The starting design was a 63-residue minibinder modelled against RutF, a bacterial NADH-FMN oxidoreductase of the flavin reductase (DIM6/NTAB) family. It lay with its third strand along a strand of the target and its second helix against a neighbouring loop.

Target: MARSIAELFQRLTTGIYVIGVADGNRRDAFTAAWLTQVSFDPLMVALSVNPDNASHAMLKNSGRFAVTILKQEQLELARHFGTRSGADTDKLAPIDWAETPAGMPYLKAALAWLDCRVNTITPAGDHELVLASVHAGELLDAEAVPMSDAETGNMDNSAALFPASFPSDHGHS

Starting design: RRKFLFSEEEIEEIAEFLRERGYFVFYDKETGELYIFQNGRLFILSNEEPDYFREVLRRIFSE

Structure prediction before any mutation:
């Protein structure tokens, strides 16, 4: 069986998070794996976001976002925020959520939350890299094990985004 | 309205109130940030973000 580029990159283990955003009276959230700590002083994280994500504009407009750290067994929450289309669904309505001090939504049943302020946004190929400082956070369930992307496989269908089909696969020709 | 929400003296008074409530509090004079920590809860406050500072204090004192 042939190994794919996606299979290679899936060995870069990540956590699974839900990024909460707000802009005015609108709130939304989306599942993300490309988040990591990048600094101790100040406390900072980096988040890589697809600019076509409907919530990305809200993040840029507010300059803020919440990070919810999911527990190992919260696959349903990861799927809920990872597979529903942007602006035409209120993904938070059926979920028990609250606001960070910056007014960003986080999920109350999760392991922890962080309250982040955007410092810079830089192009990163087909994504944008958001550097943010962390200004608040809380362990909600300190004994829980954080969810890992290695355990979720291709839940968000990201494998299809890898160049497994180069331009010669343009069927139309 | 004001450039800074609290003077250093006022920050020290806030820190004392928080310590009485069981918080570990550290004021970093180099960055001007007030670190507040208790049992897995962390707040990092700056006079340069007075609305955020005020909102965190409101939450702490209303709990």
């Amino acid at each position: 069986m042939a190994r794919s580029i996606a299979e290679l990159f899936q060995r870069l283990t990540t956590g699974i998070y839900v990024i909460g955003v707000a802009d005015g009276n609108r709130r939304d959230a989306f599942t993300a794996a490309w988040l990591t700590q990048v600094s101790f002083d100040p406390l900072m994280v980096a988040l890589s976001v697809n600019p076509d994500n409907a919530s990305h504009a809200m993040l840029k407009n507010s300059g803020r976002f919440a990070v919810t750290i999911l527990k190992q067994e919260q696959l349903e929450l990861a799927r809920h925020f990872g597979t529903r289309s942007g602006a035409d669904t209120d993904k938070l309505a059926p979920i028990d959520w609250a606001e960070t001090p910056a007014g960003m939504p986080y999920l109350k049943a999760a392991l922890a939350w962080l309250d982040c302020r955007v410092n810079t946004i830089t192009p990163a190929g087909d994504h944008e890299l958001v550097l943010a400082s962390v200004h608040a956070g809380e362990l909600l369930d300190a004994e829980a094990v954080p969810m890992s992307d290695a355990e979720t496989g291709n839940m968000d269908n990201s494998a299809a985004l890898f160049p497994a089909s180069f331009p010669s696969d343009h069927g139309h020709s | 309205r004001r450039k800074f929400l609290f003077s250093e003296e006022e920050i020290e008074e806030i820190a004392e109130f928080l310590r009485e409530r069981g918080y570990f509090v550290f004021y970093d004079k180099e960055t001007g940030e007030l670190y507040i920590f208790q049992n897995g809860r962390l707040f990092i406050l700056s006079n340069e973000e007075p609305d955020y500072f005020r909102e965190v204090l409101r939450r702490i004192f209303s709990e």

All structures and binding effects here, however plausible, were computed rather than measured.

The binder's G40, L42 and I44 made backbone hydrogen bonds to the target's L139, G137 and H135, respectively. On the helix, Y52, E55, V56 and R59 gathered around the target's P101. Each round made substitutions in the template, meaning the best design up to that point.

The first round tried E49D, in a binder loop where the glutamate formed salt bridges with the target's R64 and R117. Once the aspartate was in, predicted affinity was far lower, and the template stayed. No reliable pose emerged. Aspartate keeps the charge but is a methylene shorter, so reaching those arginines probably mattered.

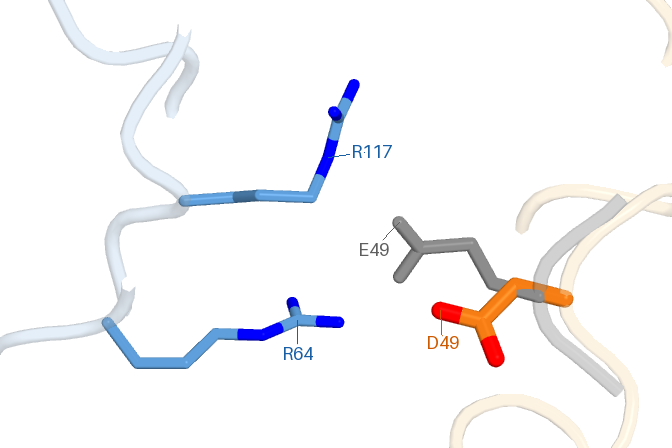
E49D overlaid on the earlier pose near the target's R64 and R117, with the old side chain gray, the new one orange and target residues blue. In every panel, a dashed line is a polar contact in that particular model; the description keeps to bonds found in a majority of the models.

Next came E33R, on the binder's second strand, where the glutamate had no lasting contact with the target. The predicted effect on binding was favorable, and this became the template. R33 formed a salt bridge with the target's D41. Reversing the charge presumably turned an unhelpful neighbour of that acidic loop residue into a partner.

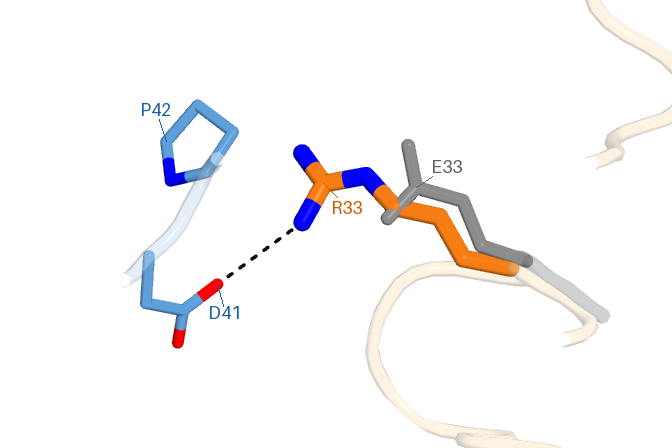
E33R with the target's D41 and P42.

In L42S+R59N, the leucine had paired with the target's G137 through its backbone, while the arginine had lain against P101 and hydrogen-bonded to the backbone of E99 and T100. With both applied, the modelled association weakened sharply, and the pair was dropped. The binder could not be placed with confidence. Serine offers little hydrophobic surface and asparagine lacks arginine's reach, so either could have been responsible.

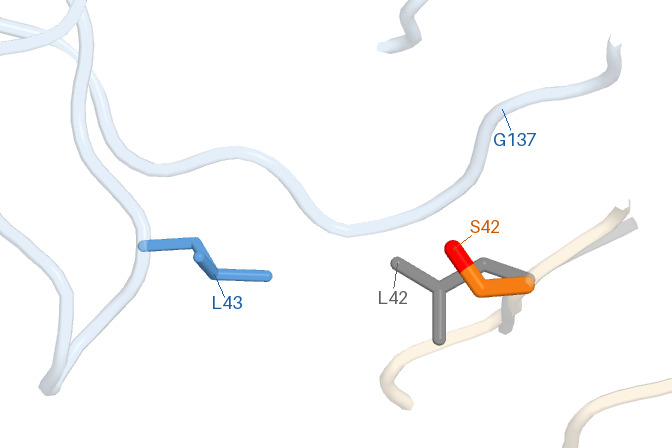
L42S overlaid on the earlier pose, with the target's L43 and G137.

E55I+R59E changed two helix residues that rested on the target's P101. The variant was predicted to lose affinity and was set aside. I55 still lay against the proline, but E59 only grazed it, and the hydrogen bonds to the loop were gone. Glutamate cannot donate to backbone carbonyls as arginine can, which made position 59 the likelier cause.

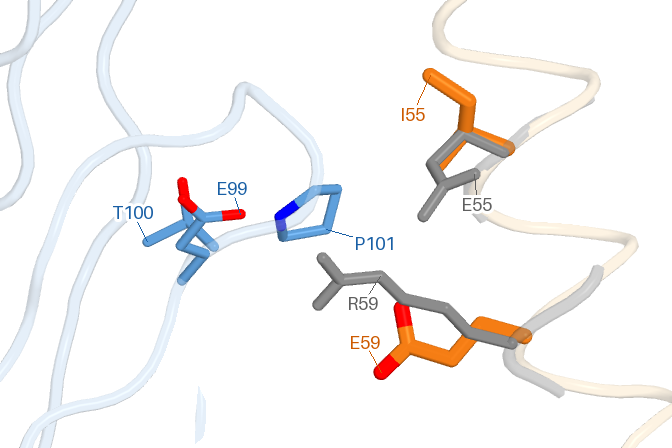
E55I+R59E with the target's E99, T100 and P101.

The following round combined G40H+Y52L. The loop glycine had bonded to the backbone of the target's L139, and the tyrosine had packed against P101, A102, D115 and H135 while hydrogen-bonding to D115. The computed outcome was a steep decline in binding, so the template stood. There was no convincing pose to inspect. Histidine may have strained a turn suited to glycine, and leucine lacks both ring and hydroxyl.

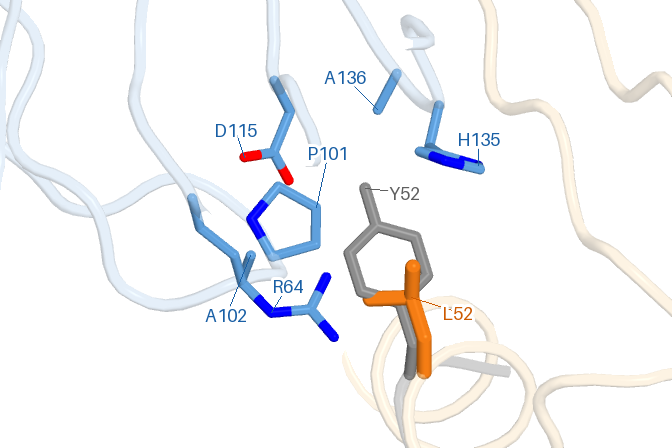
Y52L among the target's R64, P101, A102, D115, H135 and A136.

I44E altered a strand residue that, in the current template, touched the target's L43 and H135 and paired with the H135 backbone. It was predicted to leave the binder much less able to bind, and was discarded. The model found no dependable arrangement. A carboxylate is probably costly to bury there, and glutamate favors strands less than isoleucine does.

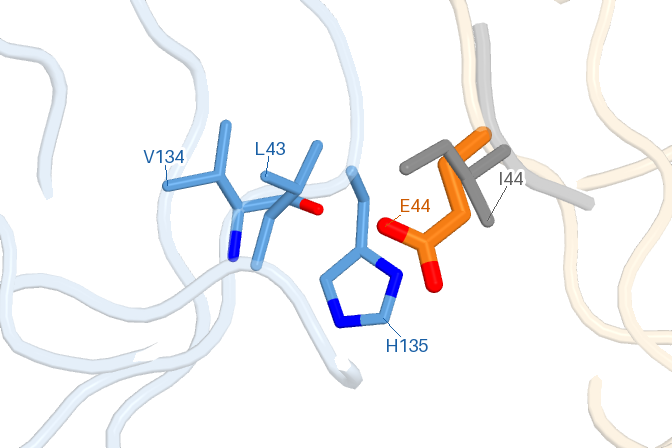
I44E overlaid on the earlier pose, with the target's L43, V134 and H135.

I44V replaced the same isoleucine, with its contacts to the target's L43 and H135. With valine in the sequence, predicted affinity was about the same, and the template kept I44. V44 lost touch with L43 but retained the backbone pairing and packing with H135, adding a further hydrogen bond to it. A nonpolar, beta-branched side chain apparently sufficed.

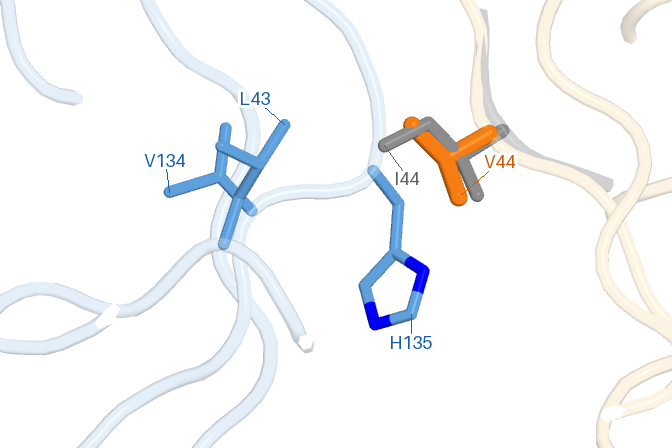
I44V with the target's L43, V134 and H135.

I44P+Y52F then changed both that strand residue and the tyrosine bonded to the target's D115. The computed effect was strongly unfavorable for binding, and neither substitution was kept. No trustworthy pose resulted. Proline has no amide hydrogen for strand pairing and was the natural suspect, although the tyrosine's hydroxyl went at the same time.

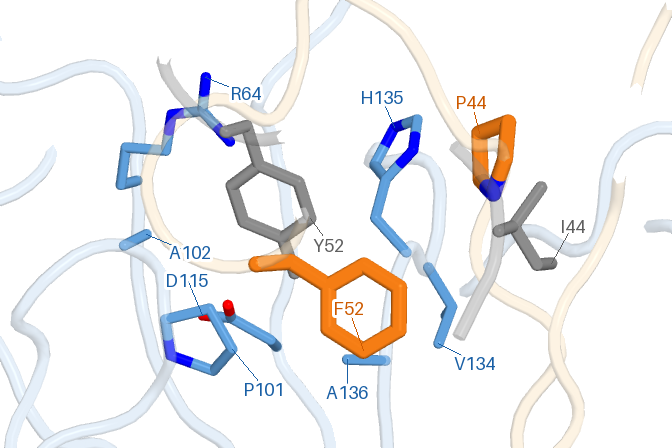
I44P+Y52F overlaid on the earlier pose, near the target's D115, V134 and H135.

R41Y replaced a third-strand arginine that lay against the target's E138 and had formed a salt bridge with it in the starting design. The predicted interaction weakened greatly, leaving the template as it was. The binder's placement became uncertain. A flexible, positive side chain probably suited that glutamate better than a neutral ring.

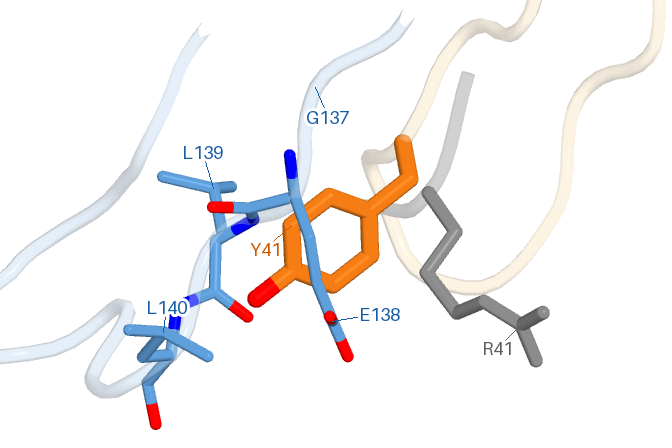
R41Y overlaid on the earlier pose, along the target's G137 to L140.

L42K returned to the leucine whose only steady contact was its backbone bond to the target's G137. The variant was predicted to lose much of its affinity and was not carried forward. It had no well-defined pose. Lysine could make the same backbone bond, so the difficulty was probably its charge near the target's hydrophobic L43.

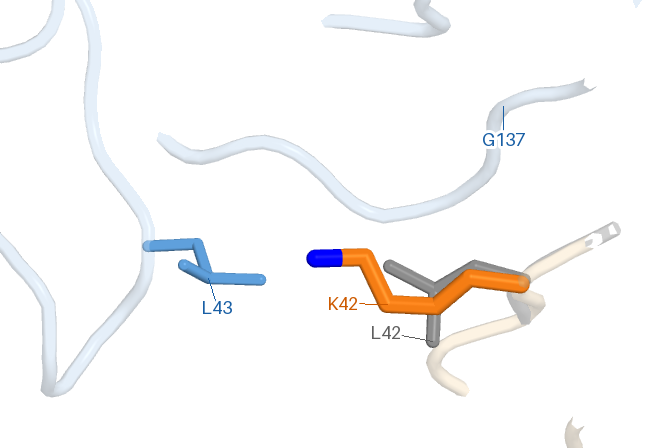
L42K overlaid on the earlier pose, with the target's L43 and G137.

G40S+R41L changed the adjacent residues that met the target's L139 and E138. The modelled result was a large decline in binding, and the template was retained. No credible complex was obtained. As with R41Y, the positive charge beside E138 was removed, though losing the glycine's flexibility may also have counted.

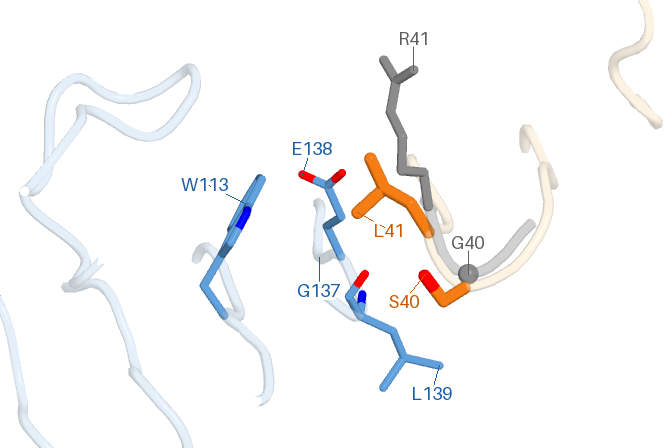
G40S+R41L overlaid on the earlier pose, near the target's W113 and G137 to L139.

R59V replaced only the helix arginine that reached the target's E99, T100 and P101. It left the binder less able to bind in the prediction, and was passed over. V59 made no persistent contact, although elsewhere the binder's R33 settled against the target's P42. Valine was evidently too short to reach the loop and had no side-chain donor for its backbone.

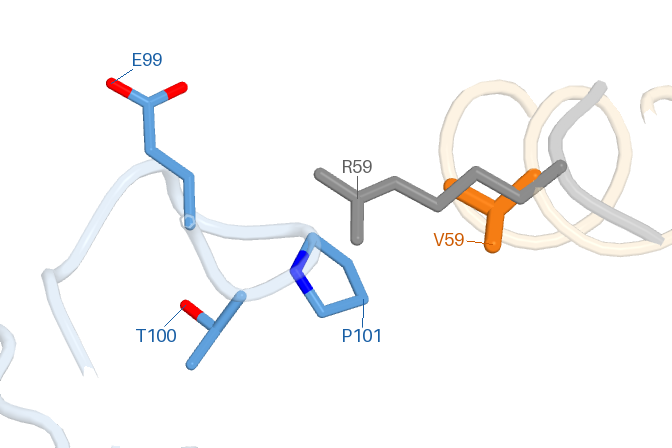
R59V with the target's E99, T100 and P101.

Y52M+R59W exchanged the tyrosine and arginine that both pressed on the target's P101. With these in place, computed affinity was far lower, so the template held. The pose could not be settled. The hydroxyl bonding to D115 and the guanidinium bonding to the loop were both removed, and hydrophobic bulk apparently did not compensate.

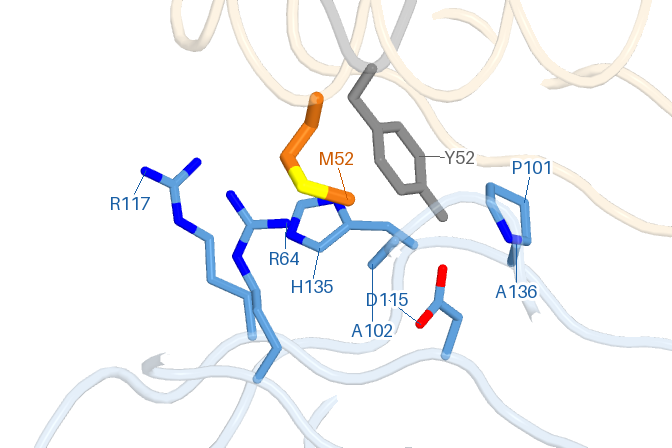
Y52M among the target's P101, A102, D115, R117 and H135.

T31K+L42F combined a loop threonine that had no regular target contact with the leucine paired to the target's G137. The predicted effect was favorable for binding, and the pair entered the template. K31 formed a salt bridge with the target's D41, and R33 packed against P42. F42 kept the backbone bond and spread over the target's L43, L114, V134, A136 and G137. The ring seemed to cover a hydrophobic patch that leucine had underused, which would fit the poor results with serine and lysine. Neither substitution was tested alone, so the gain belonged to the pair.

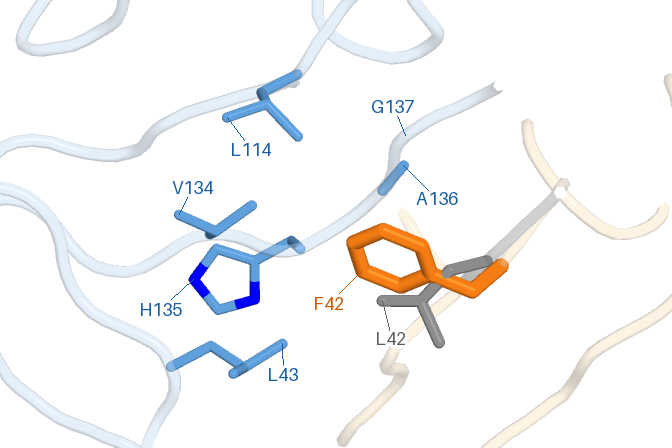
L42F with the target's L43, L114 and V134 to G137.

Y52F+R59E altered the helix residues that hydrogen-bonded to the target's D115 and to the E99 and T100 backbone. Modelled binding weakened, and the pair was left out. F52 still packed against P101, A102 and H135 but lost D115, while E59 hardly reached P101. The missing hydrogen bonds probably explained the drop, though their shares could not be separated.

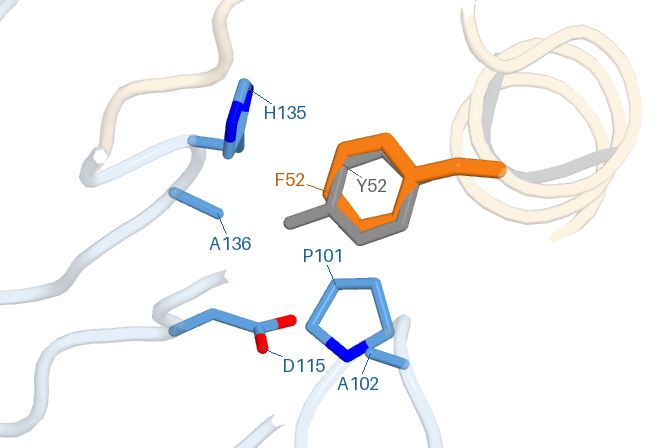
Y52F with the target's P101, A102, D115, H135 and A136.

Y52L was then tried alone, replacing the tyrosine set among the target's P101, A102, D115 and H135. The variant was expected to lose affinity, and the template kept Y52. L52 held on to P101 and H135 but lost A102 and D115, suggesting that both ring and hydroxyl were useful. The decline was milder than with G40H+Y52L, which cast suspicion on G40H, although the template had changed in between.

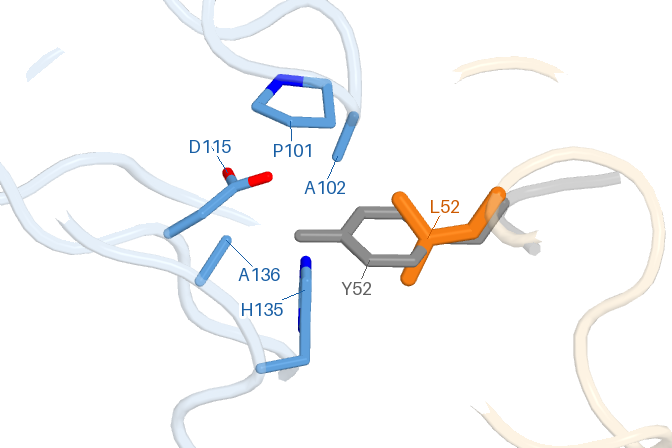
Y52L with the target's P101, A102, D115, H135 and A136.

K31F+R59F removed the lysine paired with the target's D41 and the arginine bonded to the E99 and T100 backbone. The predicted outcome was a decline in binding, and the template was unchanged. F31 found no stable partner, whereas F59 packed against the target's T100, P101 and W113. Elsewhere the binder's R41 regained its salt bridge to E138, but R33 lost the target's P42, and F42 lost L114 and V134. The new contacts seemingly did not repay those given up.

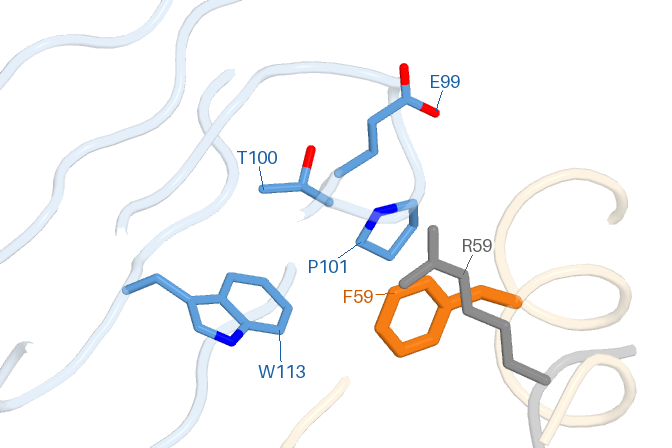
R59F with the target's E99, T100, P101 and W113.

The best design overall carried T31K+E33R+L42F. It was predicted to bind far better than the starting design, with a confidently modelled interface.

Final design: RRKFLFSEEEIEEIAEFLRERGYFVFYDKEKGRLYIFQNGRFFILSNEEPDYFREVLRRIFSE

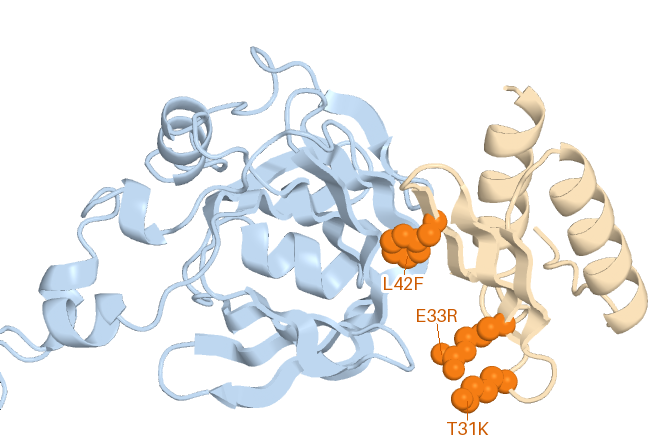
The whole final complex, with the target pale blue, the binder pale orange and the side chains that differ from the start as orange spheres.

For this target, the predictions favored a binder strand paired with H135 to L139. That segment did best with a positive residue at 41 beside the target's E138, a large hydrophobic ring at 42, and isoleucine or valine at 44. Glycine at 40 looked worth keeping, though it was never changed alone. Around the strand, the models preferred complementary charges: R33, and probably K31, toward the target's D41, and a full-length glutamate at 49 toward R64 and R117, with the binder's E48 also bridging to R117 in the final model. On the helix they favored Y52 and R59, each packing against the target's P101 while making hydrogen bonds. They argued against polar or charged residues at 42, glutamate or proline at 44, a shorter acid at 49, and replacing R41, Y52 or R59 with side chains that offer only bulk.